Student: The target is a DUF4286 domain-containing protein from Muribaculaceae: MLSAAIFNTTFYVERQHADRFLSWLRLTYIPEALASGMITDAMLMRLSEPPDPSAEAYALHLRAENASAANDWINTIGHSLIGLLAEEIGRERLLHFTTPMEQIEI

The starting antibody Fv, numbered sequentially along its heavy (HC) and light (LC) chains, is: VH: QVQLVQSGAEVKKPGASVKVSCKAFGYTFTSHAIHWVRQAPGQGLEWVGWIKLDDGDTKYAQKFQGRVTMTRDTSISTAYMELSRLRSDDTAVYYCARNLFKFGGIGPEVWGQGTMVTVSS VL: DIQMTQSPSSVSASVGDRVTIACRASQDVGHYLNWYQQRPGKAPQLLIYAVTNLESGVPSRFSGSGSGTDFTLTINSLQPEDFATYYCQQAGGGGSTFGGGTKLEIK

Backbone model:
Amino acid sequence: MLSAAIFNTTFYVERQHADRFLSWLRLTYIPEALASGMITDAMLMRLSEPPDPSAEAYALHLRAENASAANDWINTIGHSLIGLLAEEIGRERLLHFTTPMEQIEI
Amino acid sequence: QVQLVQSGAEVKKPGASVKVSCKAFGYTFTSHAIHWVRQAPGQGLEWVGWIKLDDGDTKYAQKFQGRVTMTRDTSISTAYMELSRLRSDDTAVYYCARNLFKFGGIGPEVWGQGTMVTVSS
Amino acid sequence: DIQMTQSPSSVSASVGDRVTIACRASQDVGHYLNWYQQRPGKAPQLLIYAVTNLESGVPSRFSGSGSGTDFTLTINSLQPEDFATYYCQQAGGGGSTFGGGTKLEIK
């Protein structure tokens, strides 16, 4: 019995760069993830109460059928894409980490 | 080129105080917190505390509460750590280090060269 | 304060080996766990931040994993320059704590 894999990537970004981050996420990262063939769906959420007042916080759920392949994409190509943005805006302004998850039945 | 330059080695007697300085170069001084971490000879790393440089807010490890004071002078981009009532087991290299991110105190990234403080009779 | 327990305290390995170092926190630190390398006579250097993120310039043979209380640093294909002491560091409790360190000796 196979469950769909979900990878939640949490992003913290300095508030003054949040609009640039969101534009990049929508125009570059999510399209590249979906085009990879490893990711079947994406859902983006903003955290209502970020852990630091100088930052915005976002959660991106990436759904995948092959957890191993999706994990490889996230940790290679995905990581490189995030790194390019971090070089543009300043790497001290962007933190990310990914938590693997399984969708379970209600 | 982000750099932290620390004051020189100190030799102190038990009961004295020491104040180590840490001057920042290559970035906006108040944009990141500064950690202080020490290492006794042959021993591991021990977190002493941190200071947020924009408002001067501090957090100290419980072991040092009441003996350590961290301050800064933003006009010269310099952070300070003062340790009082020194004992021989305070002999260590004391490092300052800049926090990784502009937000939150995640951890040291850019380290100073260290300041040896020797406490002996 | 949150206690950090590292294991093993030392390990001997050969060039090319895979080495695994464990770090356990006394309470949940989320993803606020970093790894540092310290070569003899040098200041520590950040290797990995937030469990899995490699610092700039760190070789891809280093990787981190875990969450919550149990964390692992892995070095694939050990190289001679990897002789050093490794520390984990938590930042999930409002302050910080380092693990006791793991000395890696190259045979």

Tutor: All structures and outcomes here are computed predictions, with no measurement behind them.

Student: What does LC p.His31Lys do in CDR-L1?

Tutor: It gives a large predicted loss. LC His31 rests against target Phe97 and Thr99, whereas the lysine candidate cannot be placed reliably on the target. A long, charged side chain may suit that uncharged patch poorly.

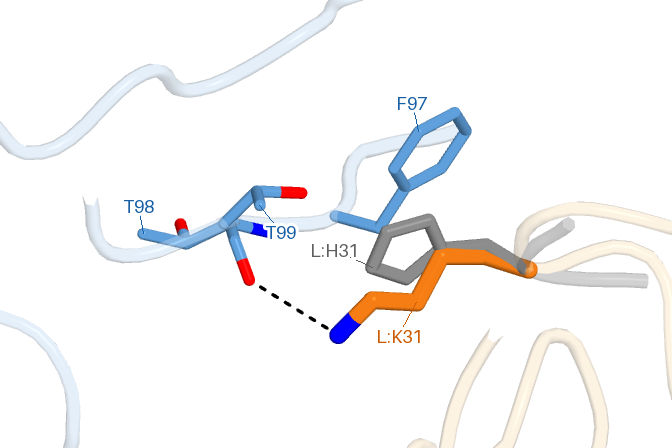
LC p.His31Lys is shown near target Phe97, Thr98 and Thr99, with the old side chain gray, the new one orange and target residues blue. Throughout, dashed lines are the polar contacts of just the one model drawn; the text follows the consensus of the predictions, so the two can differ.

Student: What about HC p.Leu100Val in CDR-H3?

Tutor: It underperforms badly in silico, so the starting design remains the template. HC Leu100 only grazes target Arg91 and Glu92, yet valine leaves the binding arrangement uncertain. Such faint contacts do not explain the result.

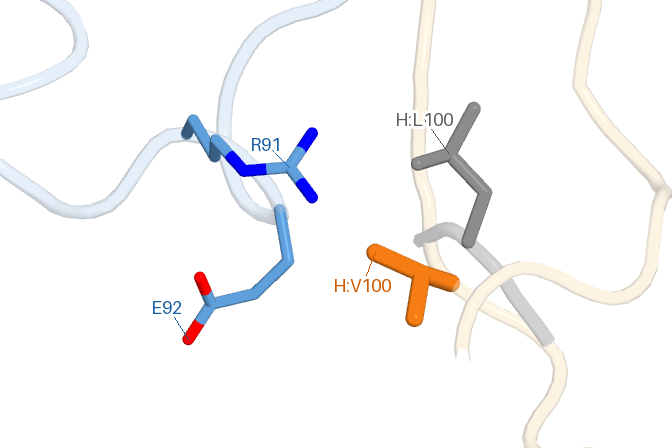
HC p.Leu100Val is overlaid on the template's pose beside target Arg91 and Glu92.

Student: How does HC p.Lys102Arg fare together with LC p.His31Gly?

Tutor: The pair brings a large predicted gain and becomes the template. In CDR-H3, HC Lys102 lies against target Glu92 and the similarly positive Arg93, with a backbone-to-backbone hydrogen bond to Glu92. Arginine keeps all this and adds salt bridges to target Glu14 and Glu92, plausibly because its broad charged group can reach both.

LC Gly31 gives up histidine's packing and just brushes target Phe97. Elsewhere, target Glu92 gains a hydrogen bond from HC His32 and a salt bridge from HC Arg98, and LC Tyr32 meets target Phe97. LC Tyr49 leaves target Leu95, and LC Asn53 loses its hydrogen bond to the target His96 backbone. Since the mutations arrive together, neither can take the credit alone.

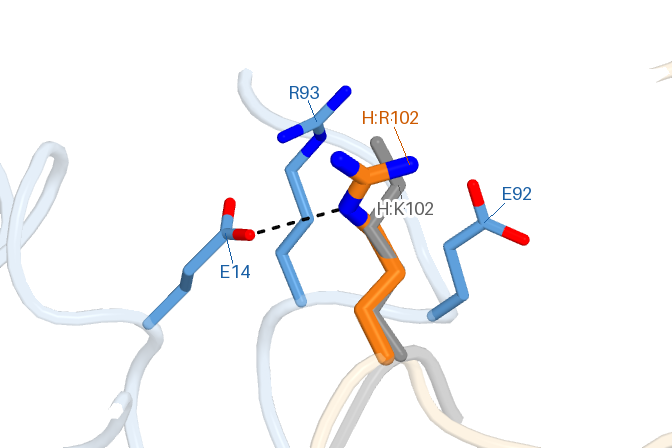
HC p.Lys102Arg is shown with target Glu14, Glu92 and Arg93.

Student: What follows from LC p.Gly31Lys with LC p.Gly93Ser?

Tutor: They are predicted to destabilize the complex greatly. LC Lys31 contacts target Phe97 more fully than glycine and hydrogen-bonds to the Thr98 backbone, while LC position 93, in CDR-L3, has no lasting target contact either way. LC Tyr49 and Asn53 recover their earlier contacts, but target Glu92 loses its hydrogen bond from HC His32 and its salt bridges with HC Arg98 and Arg102. That looks like a poor trade.

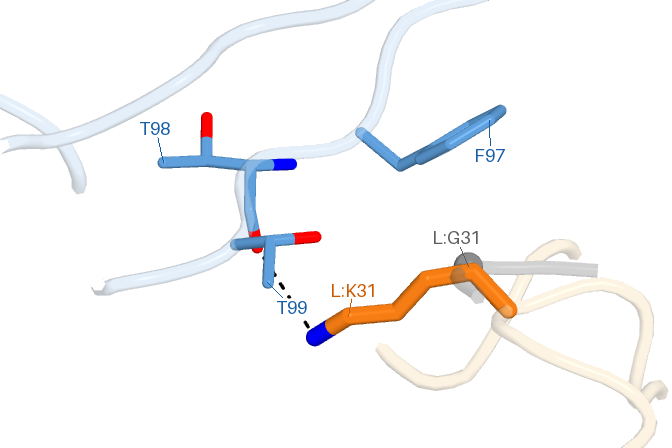
LC p.Gly31Lys appears beside target Phe97, Thr98 and Thr99.

Student: And LC p.Gly30Ile with LC p.Gly31Met?

Tutor: This candidate is expected to be a weaker binder. LC Ile30 only skims target Phe97, as glycine does, while LC Met31 settles against that ring. LC Asn53 regains its bond to the target His96 backbone, and LC Tyr49 shifts from target Arg91 to Leu95. The contacts give no clear reason for the loss, though the loop may need glycine's flexibility.

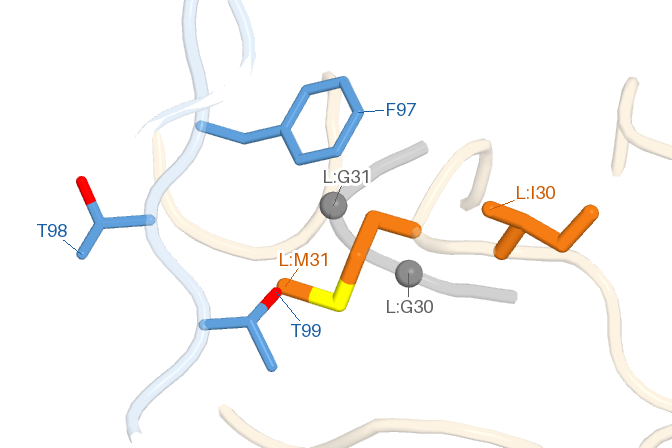
LC p.Gly30Ile and LC p.Gly31Met are drawn with target Phe97, Thr98 and Thr99.

Student: What happens with HC p.Gly105Phe in CDR-H3 and LC p.Gly92Lys in CDR-L3?

Tutor: The result is a predicted loss. Neither glycine touches the target consistently, nor does LC Lys92, and HC Phe105 scarcely reaches target Asp52. Meanwhile, HC Lys52 loses its salt bridge to target Asp52, and LC Tyr49 parts from target Arg91. The added bulk seems to disturb existing contacts while offering little.

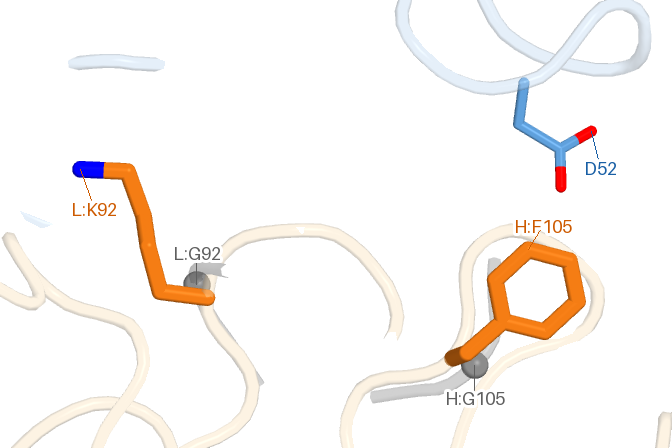
HC p.Gly105Phe and LC p.Gly92Lys are shown with target Asp52.

Student: And HC p.Gly105Phe alone?

Tutor: It underperforms the template by a wide margin in silico. Like glycine, the ring finds no steady partner on the target, and LC Tyr49 again loses target Arg91. Phenylalanine may distort CDR-H3. The milder loss alongside LC p.Gly92Lys suggests some compensation, which the contacts do not explain.

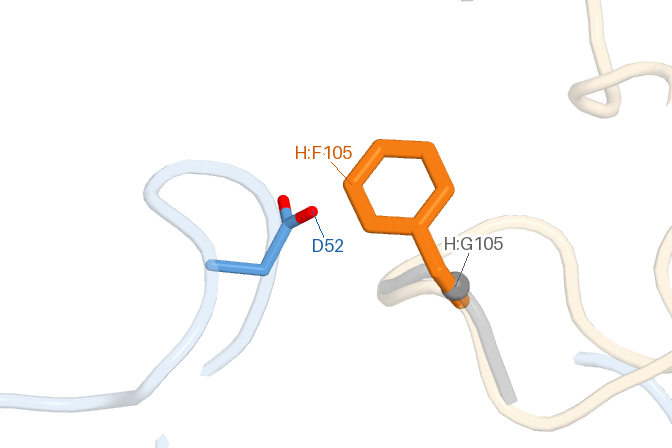
HC p.Gly105Phe is drawn with target Asp52.

Student: What if HC p.Gly104Ser accompanies HC p.Gly105Phe?

Tutor: A much weaker binder is expected. The HC Gly104 backbone hydrogen-bonds to target Asp52, but serine holds no steady contact, and HC Phe105 only brushes that aspartate. HC Phe101 also loses target Leu94, and LC Tyr49 loses target Arg91. This fits a loop whose shape depends on its glycines, although the phenylalanine alone already gives a large loss.

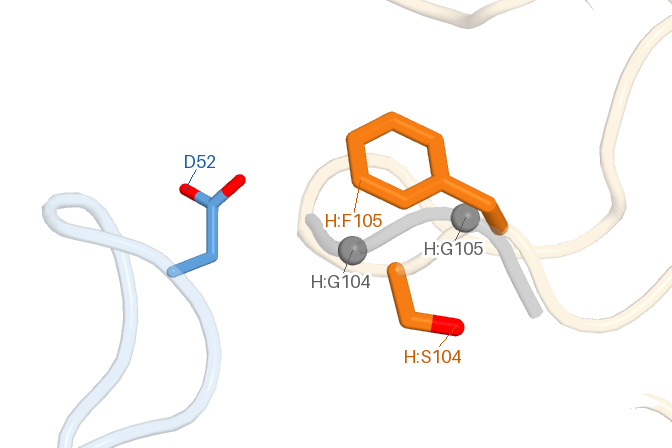
HC p.Gly104Ser and HC p.Gly105Phe appear with target Asp52.

Student: How does LC p.Gly31Lys do by itself?

Tutor: It produces a large predicted loss. Lysine turns a glancing contact with target Phe97 into packing, but HC His32 loses its hydrogen bond to target Glu92 and HC Ile106 comes off target Leu95. LC Tyr49 moves from target Arg91 to Leu95. Filling this position may nudge the heavy chain out of place.

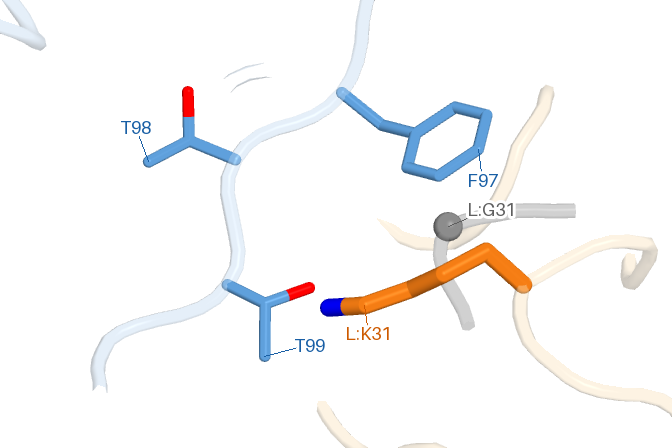
LC p.Gly31Lys is shown near target Phe97, Thr98 and Thr99.

Student: What about an uncharged residue there, with LC p.Gly31Leu?

Tutor: That is predicted to destabilize the complex severely. Glycine's light touch on target Phe97 gives way to a candidate with no dependable docking arrangement. Lysine, methionine and leucine here all appear in losing candidates, so size or backbone freedom probably matters beyond charge.

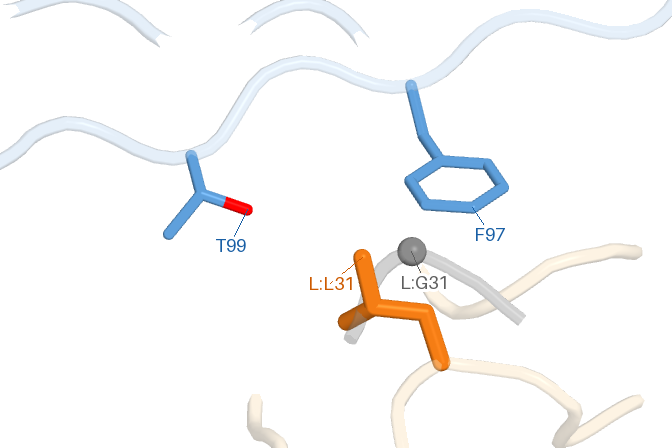
LC p.Gly31Leu is drawn beside target Phe97 and Thr99.

Student: What does the framework mutation LC p.Tyr49Asp do?

Tutor: It is expected to make a far weaker binder. LC Tyr49 leans on target Arg91 in the template, and with aspartate the complex cannot be modelled confidently. Although aspartate could in principle pair with arginine, it probably lacks the reach and broad surface that tyrosine supplies.

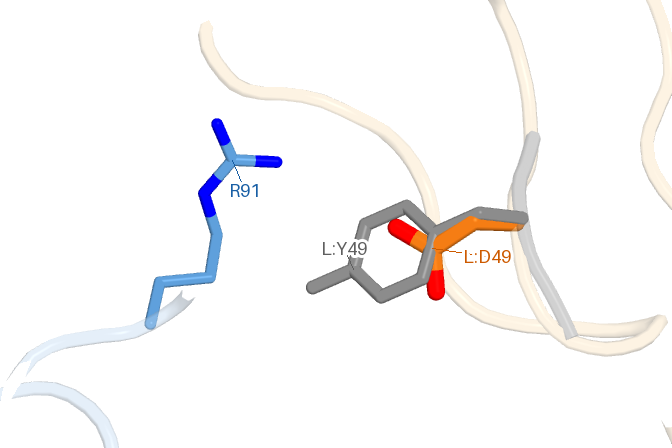
LC p.Tyr49Asp is overlaid on the template's pose near target Arg91.

Student: And LC p.Tyr32Leu in CDR-L1?

Tutor: It outperforms the template in silico and is carried forward. LC Tyr32 hydrogen-bonds to target Tyr12 and lies against both Tyr12 and Phe97, while leucine keeps only the Phe97 packing. LC Tyr49 switches from target Arg91 to Leu95, and HC Phe103 leaves target Asp52. A smaller hydrophobic side chain may fit this aromatic patch more comfortably, but the contacts alone do not account for the gain.

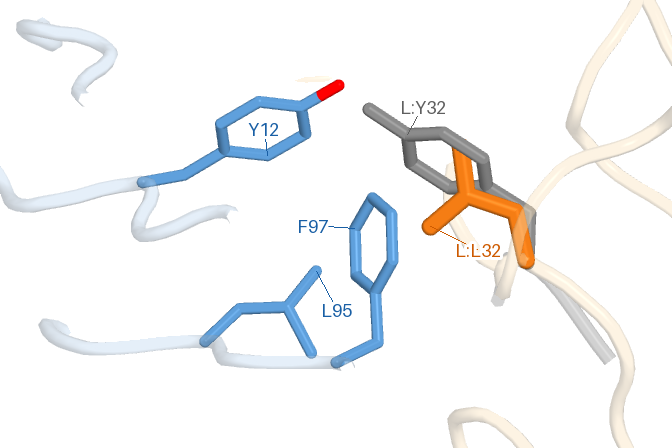
LC p.Tyr32Leu is shown with target Tyr12, Leu95 and Phe97.

Student: How about HC p.Phe101Val in CDR-H3 with LC p.Asn53Gln in CDR-L2?

Tutor: Together they are predicted to stabilize the complex, and both enter the template. HC Val101 keeps phenylalanine's contacts with target Glu92 and Leu95 but drops Leu94. LC Asn53 hardly reaches target His79 and His96, whereas the longer glutamine rests on His96 and hydrogen-bonds to its backbone and side chain.

HC His32 gains packing on target Glu92, as does HC Phe103 on target Glu14. Against that, HC Arg102 loses its salt bridge to target Glu14, HC Gly104 its bond to target Asp52, and LC Leu32 its packing on target Phe97. HC Glu109 also nears the like-charged target Glu92. Glutamine's reach is a plausible benefit, but neither mutation is tested alone.

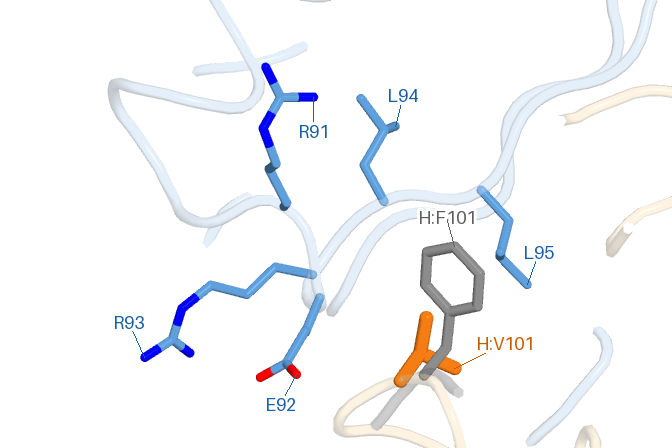
HC p.Phe101Val appears alongside target Arg91, Glu92, Arg93, Leu94 and Leu95.

Student: What comes of HC p.Phe103Pro in CDR-H3?

Tutor: The predicted loss is large. HC Phe103 nestles among target Tyr12, Glu14, Ala55, Arg93 and Leu95, and no trustworthy placement emerges with proline. Removing the aromatic ring and constraining the backbone could both contribute.

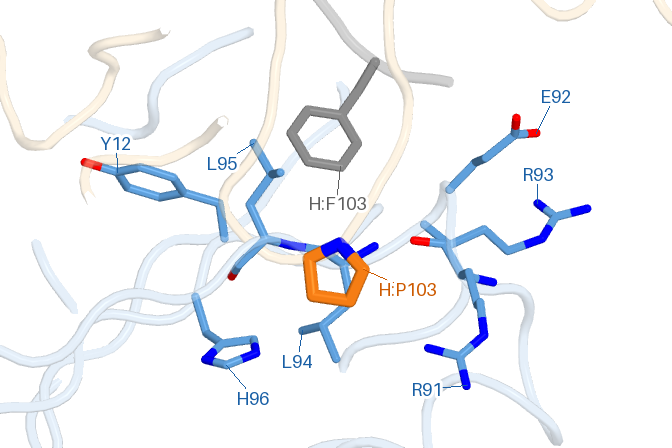
HC p.Phe103Pro is overlaid on the template's pose with target Tyr12 and Arg91 through His96.

Student: And HC p.Gly104Ser on its own?

Tutor: It strongly underperforms in silico. In this template, HC Gly104 only grazes target Asp52 and Ser54. Serine hydrogen-bonds to target Asp52 through backbone and side chain, HC Arg102 regains its salt bridge to target Glu14, and HC Phe103 reaches target Val13. These additions do not explain the loss. Perhaps the loop needs a backbone shape that glycine adopts more easily.

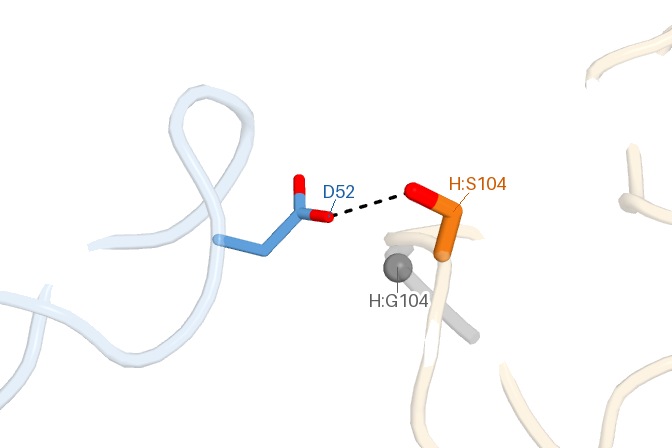
HC p.Gly104Ser is drawn beside target Asp52.

Student: Which candidate is best overall?

Tutor: The one carrying HC p.Phe101Val and p.Lys102Arg with LC p.His31Gly, p.Tyr32Leu and p.Asn53Gln. It is expected to be a much stronger binder than the starting design, and its interface is modelled with confidence.

Its sequence is: VH: QVQLVQSGAEVKKPGASVKVSCKAFGYTFTSHAIHWVRQAPGQGLEWVGWIKLDDGDTKYAQKFQGRVTMTRDTSISTAYMELSRLRSDDTAVYYCARNLVRFGGIGPEVWGQGTMVTVSS VL: DIQMTQSPSSVSASVGDRVTIACRASQDVGGLLNWYQQRPGKAPQLLIYAVTQLESGVPSRFSGSGSGTDFTLTINSLQPEDFATYYCQQAGGGGSTFGGGTKLEIK

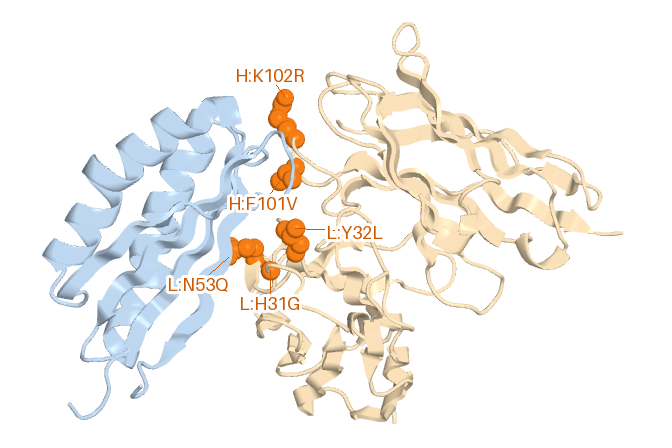
The whole final complex shows the target in pale blue and the binder in pale orange, with side chains that differ from the start as orange spheres.

Student: What does this target want from a binder?

Tutor: The predictions favor an interface centered on target Glu92 through His96. Target Glu92 takes hydrogen bonds from HC His32 and the HC Arg102 backbone, plus a salt bridge from HC Arg98, while HC Lys52 supplies a positive partner for target Asp52. Target Leu95 suits hydrophobic and aromatic neighbors: HC Val101, Phe103 and Ile106, and LC Tyr49. The favored combination also offers target His96 a long amide, LC Gln53, and target Tyr12 a medium-sized hydrophobic side chain, LC Leu32, along with a backbone hydrogen bond from LC Gly30.

The predictions also favor glycine at LC 31, HC 104 and HC 105, even where a larger residue adds contacts. They disfavor valine at HC 100, proline at HC 103, aspartate at LC 49, and changes that strip target Glu92 of its polar partners.